# Designing a nanobody against polyhydroxyalkanoic acid synthase

The target is polyhydroxyalkanoic acid synthase from Pseudomonadota.

Target sequence: MAEIFIQRDHTLGMEKARAVAAQWQKEAEEDWGMDCTYVANETNEKGEVQDRLNFERAGASGHLCVTATHLSMRLELGFLMASFKDKIEEKISSNLDKLLG

Starting nanobody, numbered sequentially along the chain: QVQLQESGGGLVQAGGSLRLSCAASGGAFSDLTLAWFRQAPGKAREFAAGIQADGGKADYEDSVKGRFTISRDNAKNTMYLQMNSLKPEDTAVYYCAAFGLDFGEDGRFGGLYYYWGKGTQVTVSS

Structure prediction before any mutation:
Amino acid sequence: MAEIFIQRDHTLGMEKARAVAAQWQKEAEEDWGMDCTYVANETNEKGEVQDRLNFERAGASGHLCVTATHLSMRLELGFLMASFKDKIEEKISSNLDKLLG
Amino acid sequence: QVQLQESGGGLVQAGGSLRLSCAASGGAFSDLTLAWFRQAPGKAREFAAGIQADGGKADYEDSVKGRFTISRDNAKNTMYLQMNSLKPEDTAVYYCAAFGLDFGEDGRFGGLYYYWGKGTQVTVSS
Repeated sequence: MAEIFIQRDHTLGMEKARAVAAQWQKEAEEDWGMDCTYVANETNEKGEVQDRLNFERAGASGHLCVTATHLSMRLELGFLMASFKDKIEEKISSNLDKLLG
Repeated sequence: QVQLQESGGGLVQAGGSLRLSCAASGGAFSDLTLAWFRQAPGKAREFAAGIQADGGKADYEDSVKGRFTISRDNAKNTMYLQMNSLKPEDTAVYYCAAFGLDFGEDGRFGGLYYYWGKGTQVTVSS
């Protein structure tokens, strides 16, 4: 198993952060073939409002969380995809940076 | 585009051995993660064994661990599955698979692709 964990601070606010999560969901579904579940307005362990996007497919699963000031993404890669970890992480980081502006 | 062709399947008695081969063409074989999947009658296709790209690890589904050995010969663009101590439960169509990444315009990630062979039948009689 290999794990990708990416965090970013941002100043977008919750509305724009939700738009980033929605675009991520579209790409996960269309480009990666993932099944996604979106959970809005949950309360995280710090008491902050967050949205959580869960995504999964054979060989990969994870989630993306957004708050008004933070984005985190965790992706677990199964054995077959693990050798691509560095390439996948680089691409995801680049895509998230573009989406966050 | 990678093309995959399996061979080596057949009928074997329980306890016997077979060696499957998967010849690849049309791509950079050494850059691909390779796997064997199998589909038993009435079941979904399932992972049996995989071997990561050059210098990578091998892994196995629990029911074949210790009995099956996956290997690759990058000079011959060929992957192998040595199957020992075969059981009737190993009866299936065995497919070789290769995993590639595709990047679209300007390095944009275009998707994960499986290349599949057409399968070879392995039948283990009791």

All structures and outcomes here are computed predictions, untested by experiment.

## 1. A53V/D59W/D106Y

Does the A53V/D59W/D106Y variant hold onto the target as well as our baseline, the starting nanobody? No, it is predicted to hold on less well. The swaps add hydrophobic bulk to CDR2 and CDR3 and remove two negative charges. Neither design can be placed reliably on the target, so contacts cannot explain the loss.

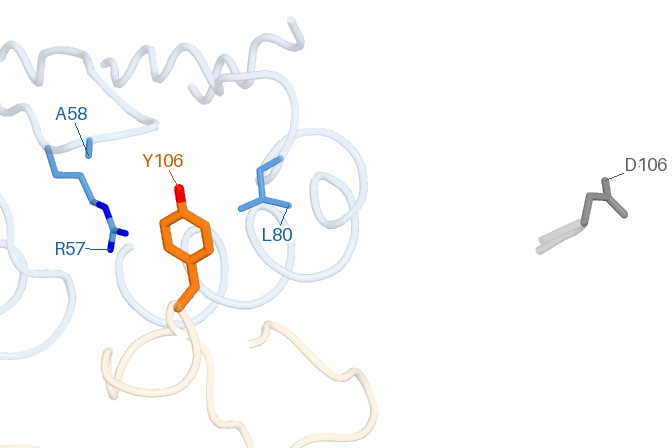
D106Y near target R57, A58 and L80, with the old binder laid onto the new pose, the old side chain gray, the new orange and target residues blue. Dashes in these pictures mark polar contacts in a single prediction; the text follows the consensus of the predictions, so the two can differ.

## 2. F103W

Should F103W go into affinity maturation? It is optional; predicted binding seems unaffected. A larger aromatic ring in CDR3 leaves the binding mode unresolved, and the baseline stays.

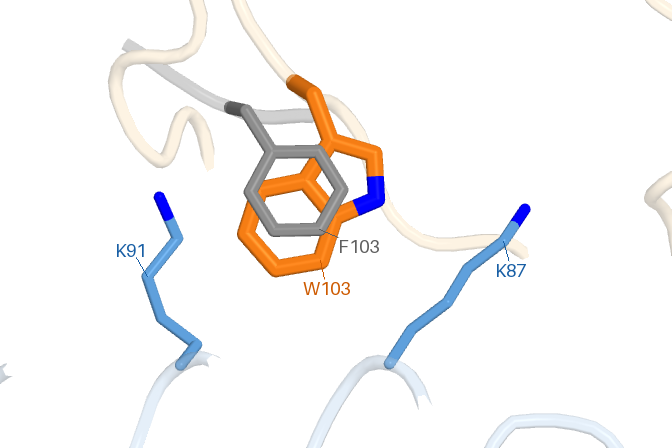
F103W beside target K87 and K91.

## 3. T33N/L101I/Y114F

What would you expect from T33N/L101I/Y114F? Expect stronger binding, probably. The nanobody now settles into a credible position. In CDR1, N33 hydrogen-bonds to target S83 and to the backbone of target L80, and also rests against that leucine. In CDR3, I101 meets target F84 and I88, while F114 lies against target L80.

Asparagine's amide may reach partners that threonine cannot, and removing tyrosine's hydroxyl may suit a nonpolar neighbor. No swap can take sole credit, and all three enter the new baseline.

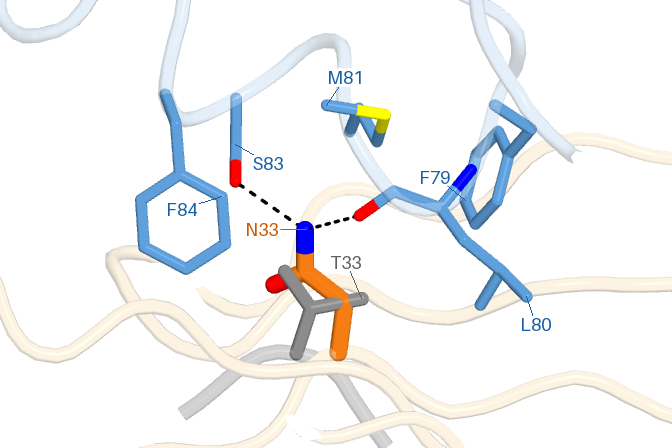
T33N among target F79, L80, M81, S83 and F84.

## 4. F109R

How should F109R rank against the baseline? Below it in predicted binding. In CDR3, F109 lies against target D31 and W32; with arginine, the nanobody's placement becomes uncertain. A positive charge might seem suited to that aspartate, but nonpolar packing apparently matters more here.

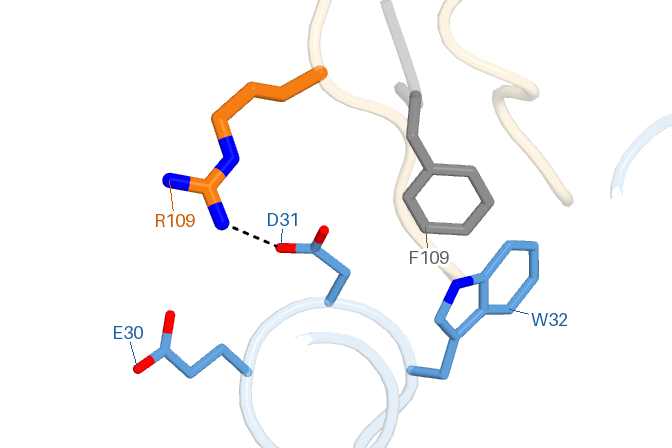
F109R near target E30, D31 and W32.

## 5. Q52L/A97V/F109I

Does Q52L/A97V/F109I outperform the baseline? No, it is predicted to underperform. In CDR2, Q52 contacts target F79 and S83 and hydrogen-bonds to the F79 backbone, which a leucine side chain cannot do. In CDR3, A97 only grazes target L80, while F109 meets target D31 and W32. The candidate has no dependable placement, and we cannot divide the blame among its swaps.

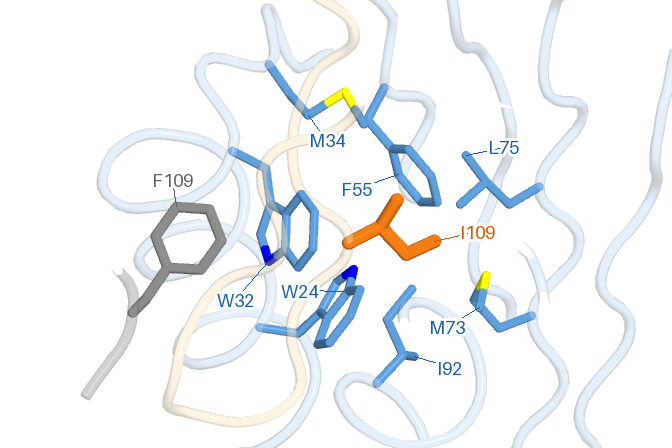
F109I laid onto the earlier pose, with target residues including W24, W32 and I92.

## 6. L112R

Does L112R keep its hold on the target? Yes, about as well, by prediction. This CDR3 leucine rests on target W32, whereas arginine only brushes target D31. Elsewhere, binder W116 gains contact with target A58 and binder Q52 loses target S83. These changes may offset one another, and the baseline keeps L112.

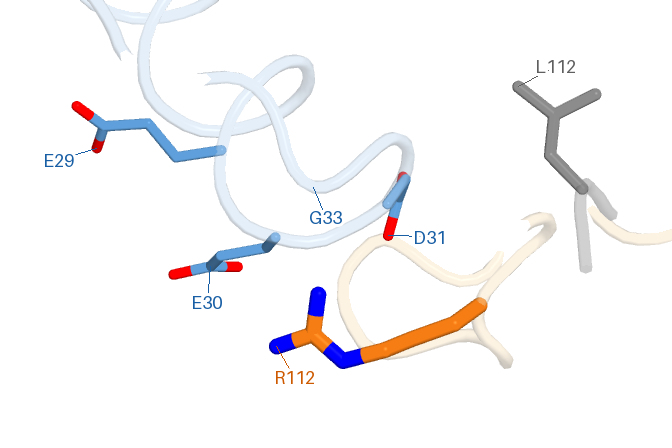
L112R near target E29, E30 and D31, with the old binder laid onto the new pose.

## 7. I101M

Does I101M belong in affinity maturation? It is optional, with little predicted effect on binding. Methionine keeps this CDR3 position against target F84 and I88 and also reaches W32, but binder F103 loses target I88. Either nonpolar side chain seems adequate, and I101 stays.

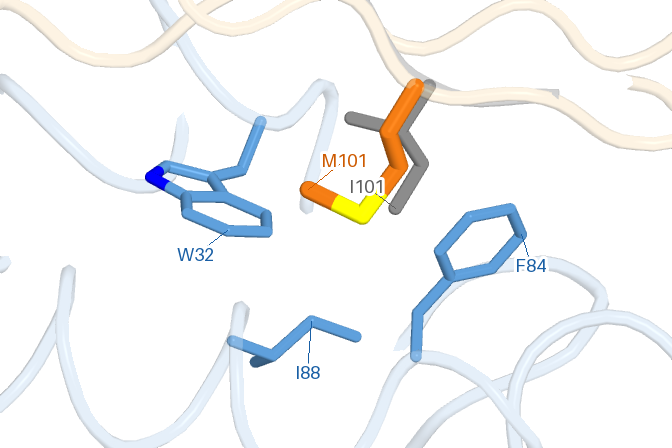
I101M beside target W32, F84 and I88.

## 8. D31G

What would you expect from D31G in the binder's CDR1? Expect roughly unchanged binding. Aspartate and glycine both only skim target F84, so this side chain probably contributes little. The swap is not kept.

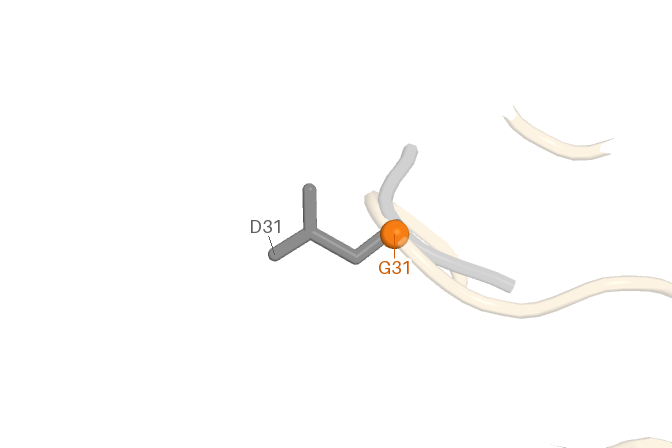
Binder swap D31G, with no target residue close enough to draw.

## 9. N33G

Where should N33G rank? Below the baseline in predicted binding. Glycine has no side chain to hydrogen-bond with target S83 or the L80 backbone, and the candidate loses its clear placement. This lone swap suggests that the CDR1 asparagine helps anchor the nanobody.

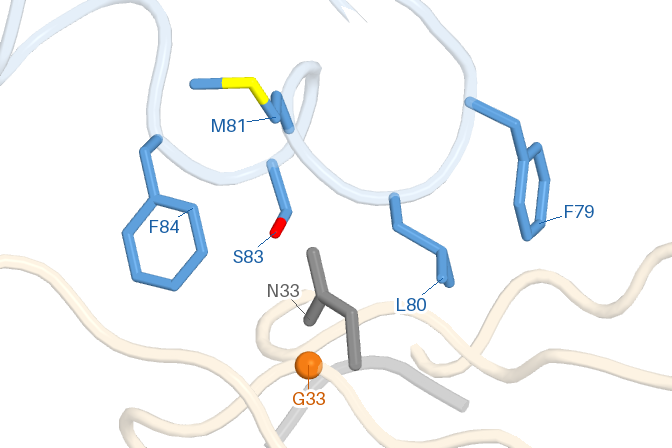
N33G among target F79, L80, M81, S83 and F84.

## 10. N33R/F103N/F114L

Does N33R/F103N/F114L bind better than the baseline? No, it is predicted to do far worse. A long, charged arginine replaces the amide that bonds to target L80 and S83. CDR3 also gives up two rings: F103, against target F84, K87 and I88, and F114, against target L80. No reliable arrangement remains. Losing N33 is a plausible contributor, though its share is unknown.

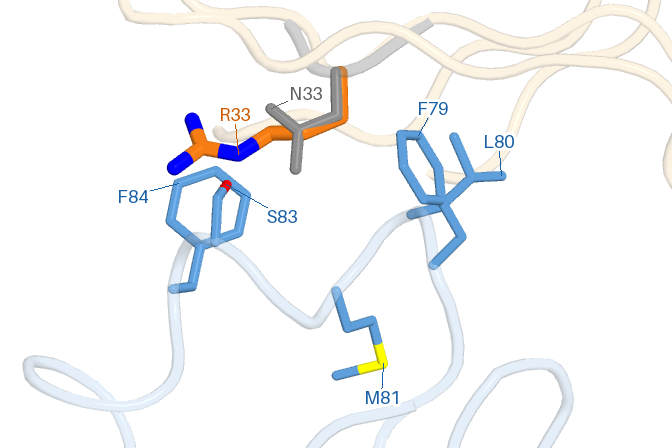
N33R laid onto the earlier pose, near target L80, S83 and F84.

## 11. F99L/E105V/F109L

Does F99L/E105V/F109L, all within CDR3, hold on as well as the baseline? Yes, modelled binding is about the same. L99 keeps phenylalanine's contacts with target L80, M81 and F84. Where E105 has no steady partner, V105 bonds through its backbone to target K91.

L109 extends beyond target D31 and W32 to W24, E27, A28, I92 and N95, and its backbone hydrogen-bonds to D31 and W32. Binder A35, meanwhile, loses target L80. A broader footprint need not improve the prediction, and the baseline stays.

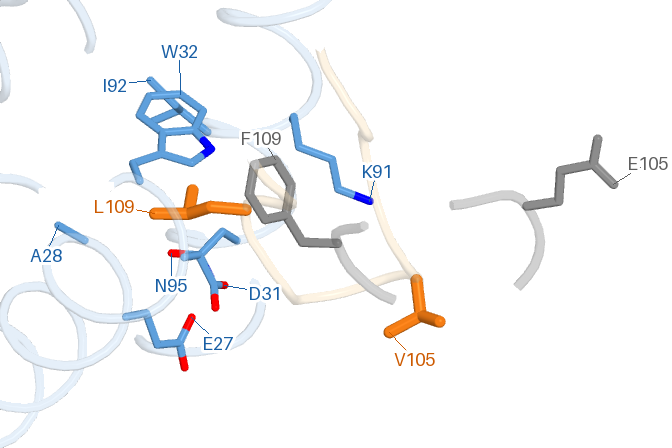
F109L and E105V near target D31, W32, K91 and N95, with the old binder laid onto the new pose.

## 12. F99I/F103Y/L112V

Should the CDR3 swaps F99I/F103Y/L112V go into affinity maturation? They are optional; computed binding hardly moves. I99 keeps target L80 but loses M81 and F84, and Y103 keeps only target K87. V112 retains target W32 and adds R57 and M81, with a backbone hydrogen bond to R57. Binder F47 shifts from target F79 to L80. Gains may balance losses, and nothing is carried forward.

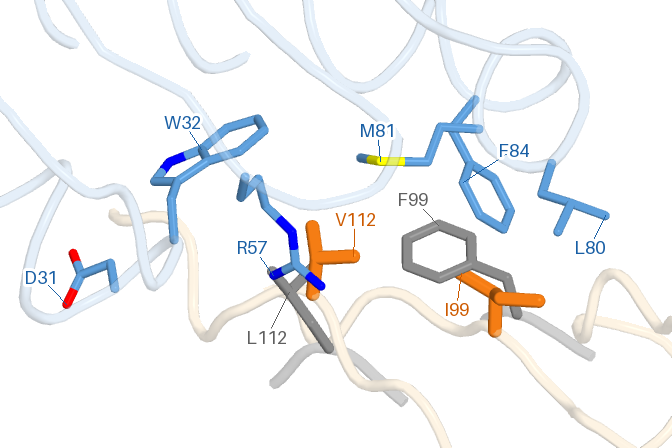
L112V and F99I with target W32, R57, L80, M81 and F84.

## 13. G50E

What would you expect from G50E in CDR2? Expect much weaker binding, likely. G50 just grazes target F79, and with glutamate the nanobody can no longer be placed with confidence. A charged side chain probably fits poorly beside that ring, so even a light contact may mark a space that must stay open.

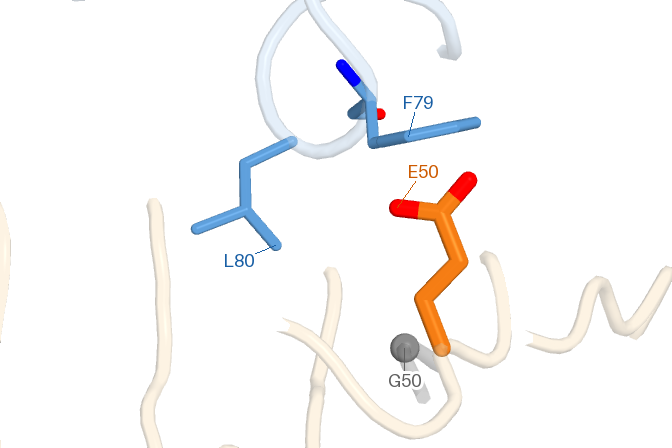
G50E beside target F79 and L80.

## 14. F103N

How should F103N alone rank? Level with the baseline in predicted binding. The ring's contacts with target F84, K87 and I88 give way to a faint touch on K91. Its CDR3 neighbors may compensate: F99 gains target I88, I101 trades target I88 for K87, and L112 gains target K91. F103 stays, but its loss alone cannot account for candidate 10.

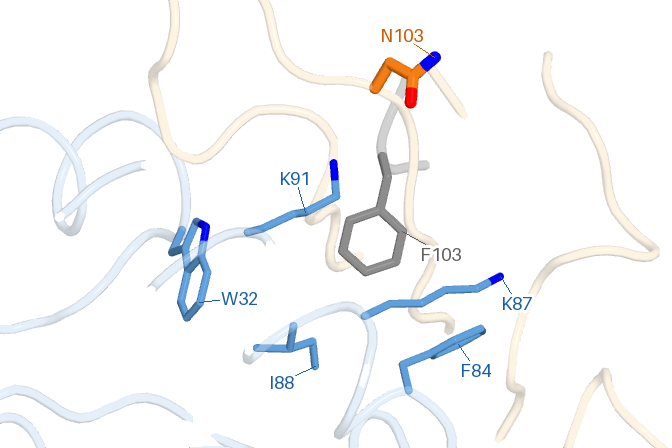
F103N with target W32, F84, K87, I88 and K91.

## 15. G111R

Does G111R outperform the baseline? Yes, it is predicted to bind better, and it becomes the new baseline. This CDR3 glycine has no consistent partner, and arginine only brushes target D31. Attraction to the target's acidic E27, E30 and D31 is plausible, but so slight a contact does not establish the cause.

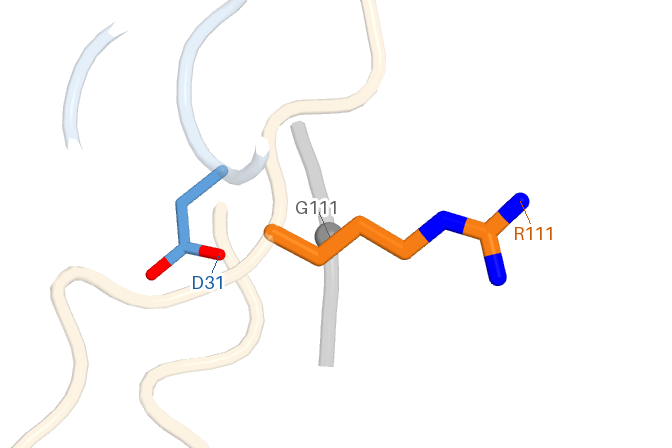
G111R near target D31.

## 16. L34R

Does L34R still hold onto the target as well? Yes, by prediction, about equally. Either residue at this CDR1 position only skims target F79 and L80, suggesting a minor interface role. Binder R108 loses its packing against target D31 at no evident cost. The baseline keeps L34.

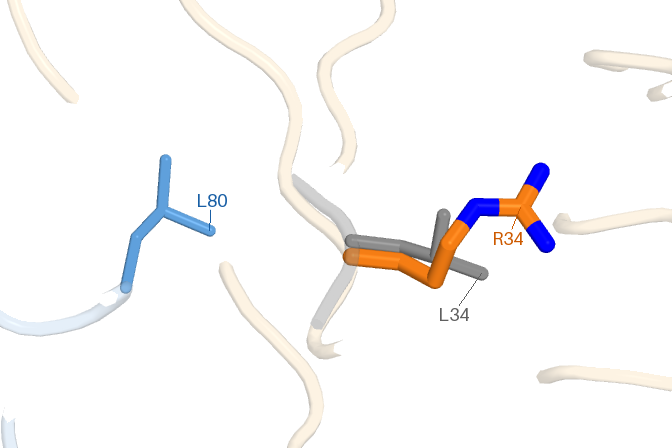
L34R near target L80.

## 17. F99Y

Should F99Y go into affinity maturation? No; it seems to undermine predicted binding. Tyrosine keeps target L80 and F84 but loses M81. Binder N33 and A35 also lose their packing against target L80, and N33 its hydrogen bond there, although binder F109 gains target I92. The added hydroxyl may sit badly in this nonpolar patch and disturb its neighbors.

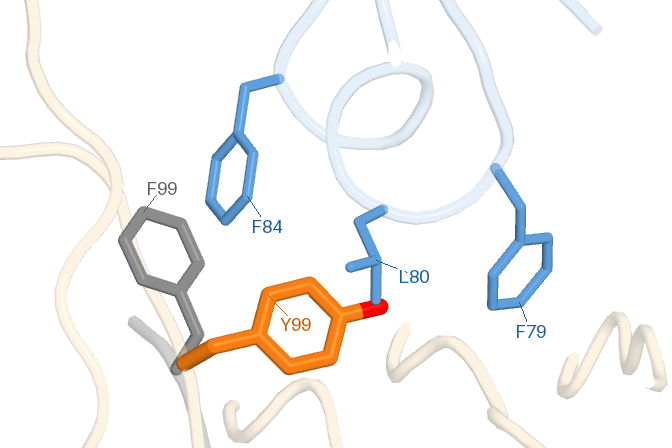
F99Y near target F79, L80 and F84, with the old binder laid onto the new pose.

## 18. F99L

What would you expect from F99L alone? Expect stronger binding, probably, and the swap is kept. Leucine preserves the contacts with target L80, M81 and F84. Binder F114 gains target A58, while binder G104 loses its backbone hydrogen bond to target K91.

A smaller nonpolar side chain may fit more comfortably, though the contacts do not settle this. Candidate 11 includes the same swap without a net gain, so the benefit may depend on the surrounding sequence.

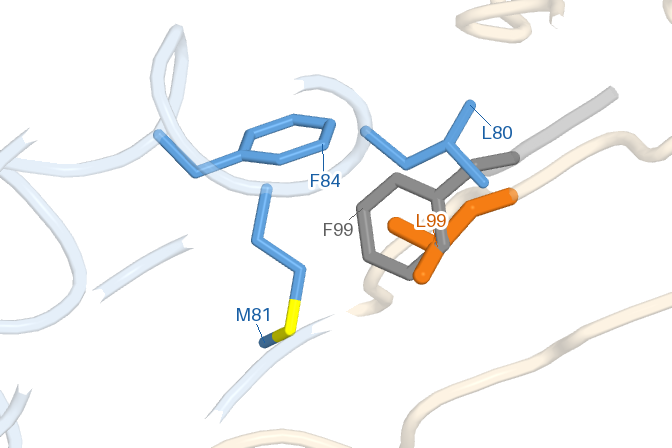
F99L against target L80, M81 and F84.

## What this target wants from a binder

The best design carries T33N/F99L/L101I/G111R/Y114F. Its predicted binding is far better than the starting nanobody's, and its interface is modelled with moderate confidence.

Final sequence: QVQLQESGGGLVQAGGSLRLSCAASGGAFSDLNLAWFRQAPGKAREFAAGIQADGGKADYEDSVKGRFTISRDNAKNTMYLQMNSLKPEDTAVYYCAALGIDFGEDGRFGRLYFYWGKGTQVTVSS

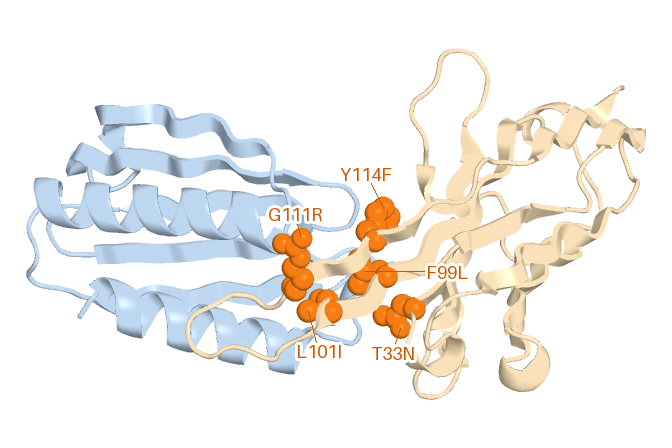
The final complex, with the target pale blue, the binder pale orange and side chains that differ from the start as orange spheres.

The predictions favor nonpolar cover for target F79, L80, M81, F84 and I88. Binder L99, I101 and F114 supply it, supported by A35 and framework F37 and F47. Alongside them, the small amide of N33 hydrogen-bonds to target S83 and the L80 backbone.

On the target helix bearing D31 and W32, the predictions favor a hydrophobic residue at binder 109, with positive charge nearby. Binder R108 forms salt bridges with target E27, E30 and D31, and arginine is preferred to glycine at binder 111. The CDR3 backbone adds hydrogen bonds to target D31, W32, K91 and N95.

Binder positions 31, 34, 103 and 112 tolerate the single swaps tried. The predictions argue against removing the side chain at 33, or placing glutamate at 50, tyrosine at 99 or arginine at 109.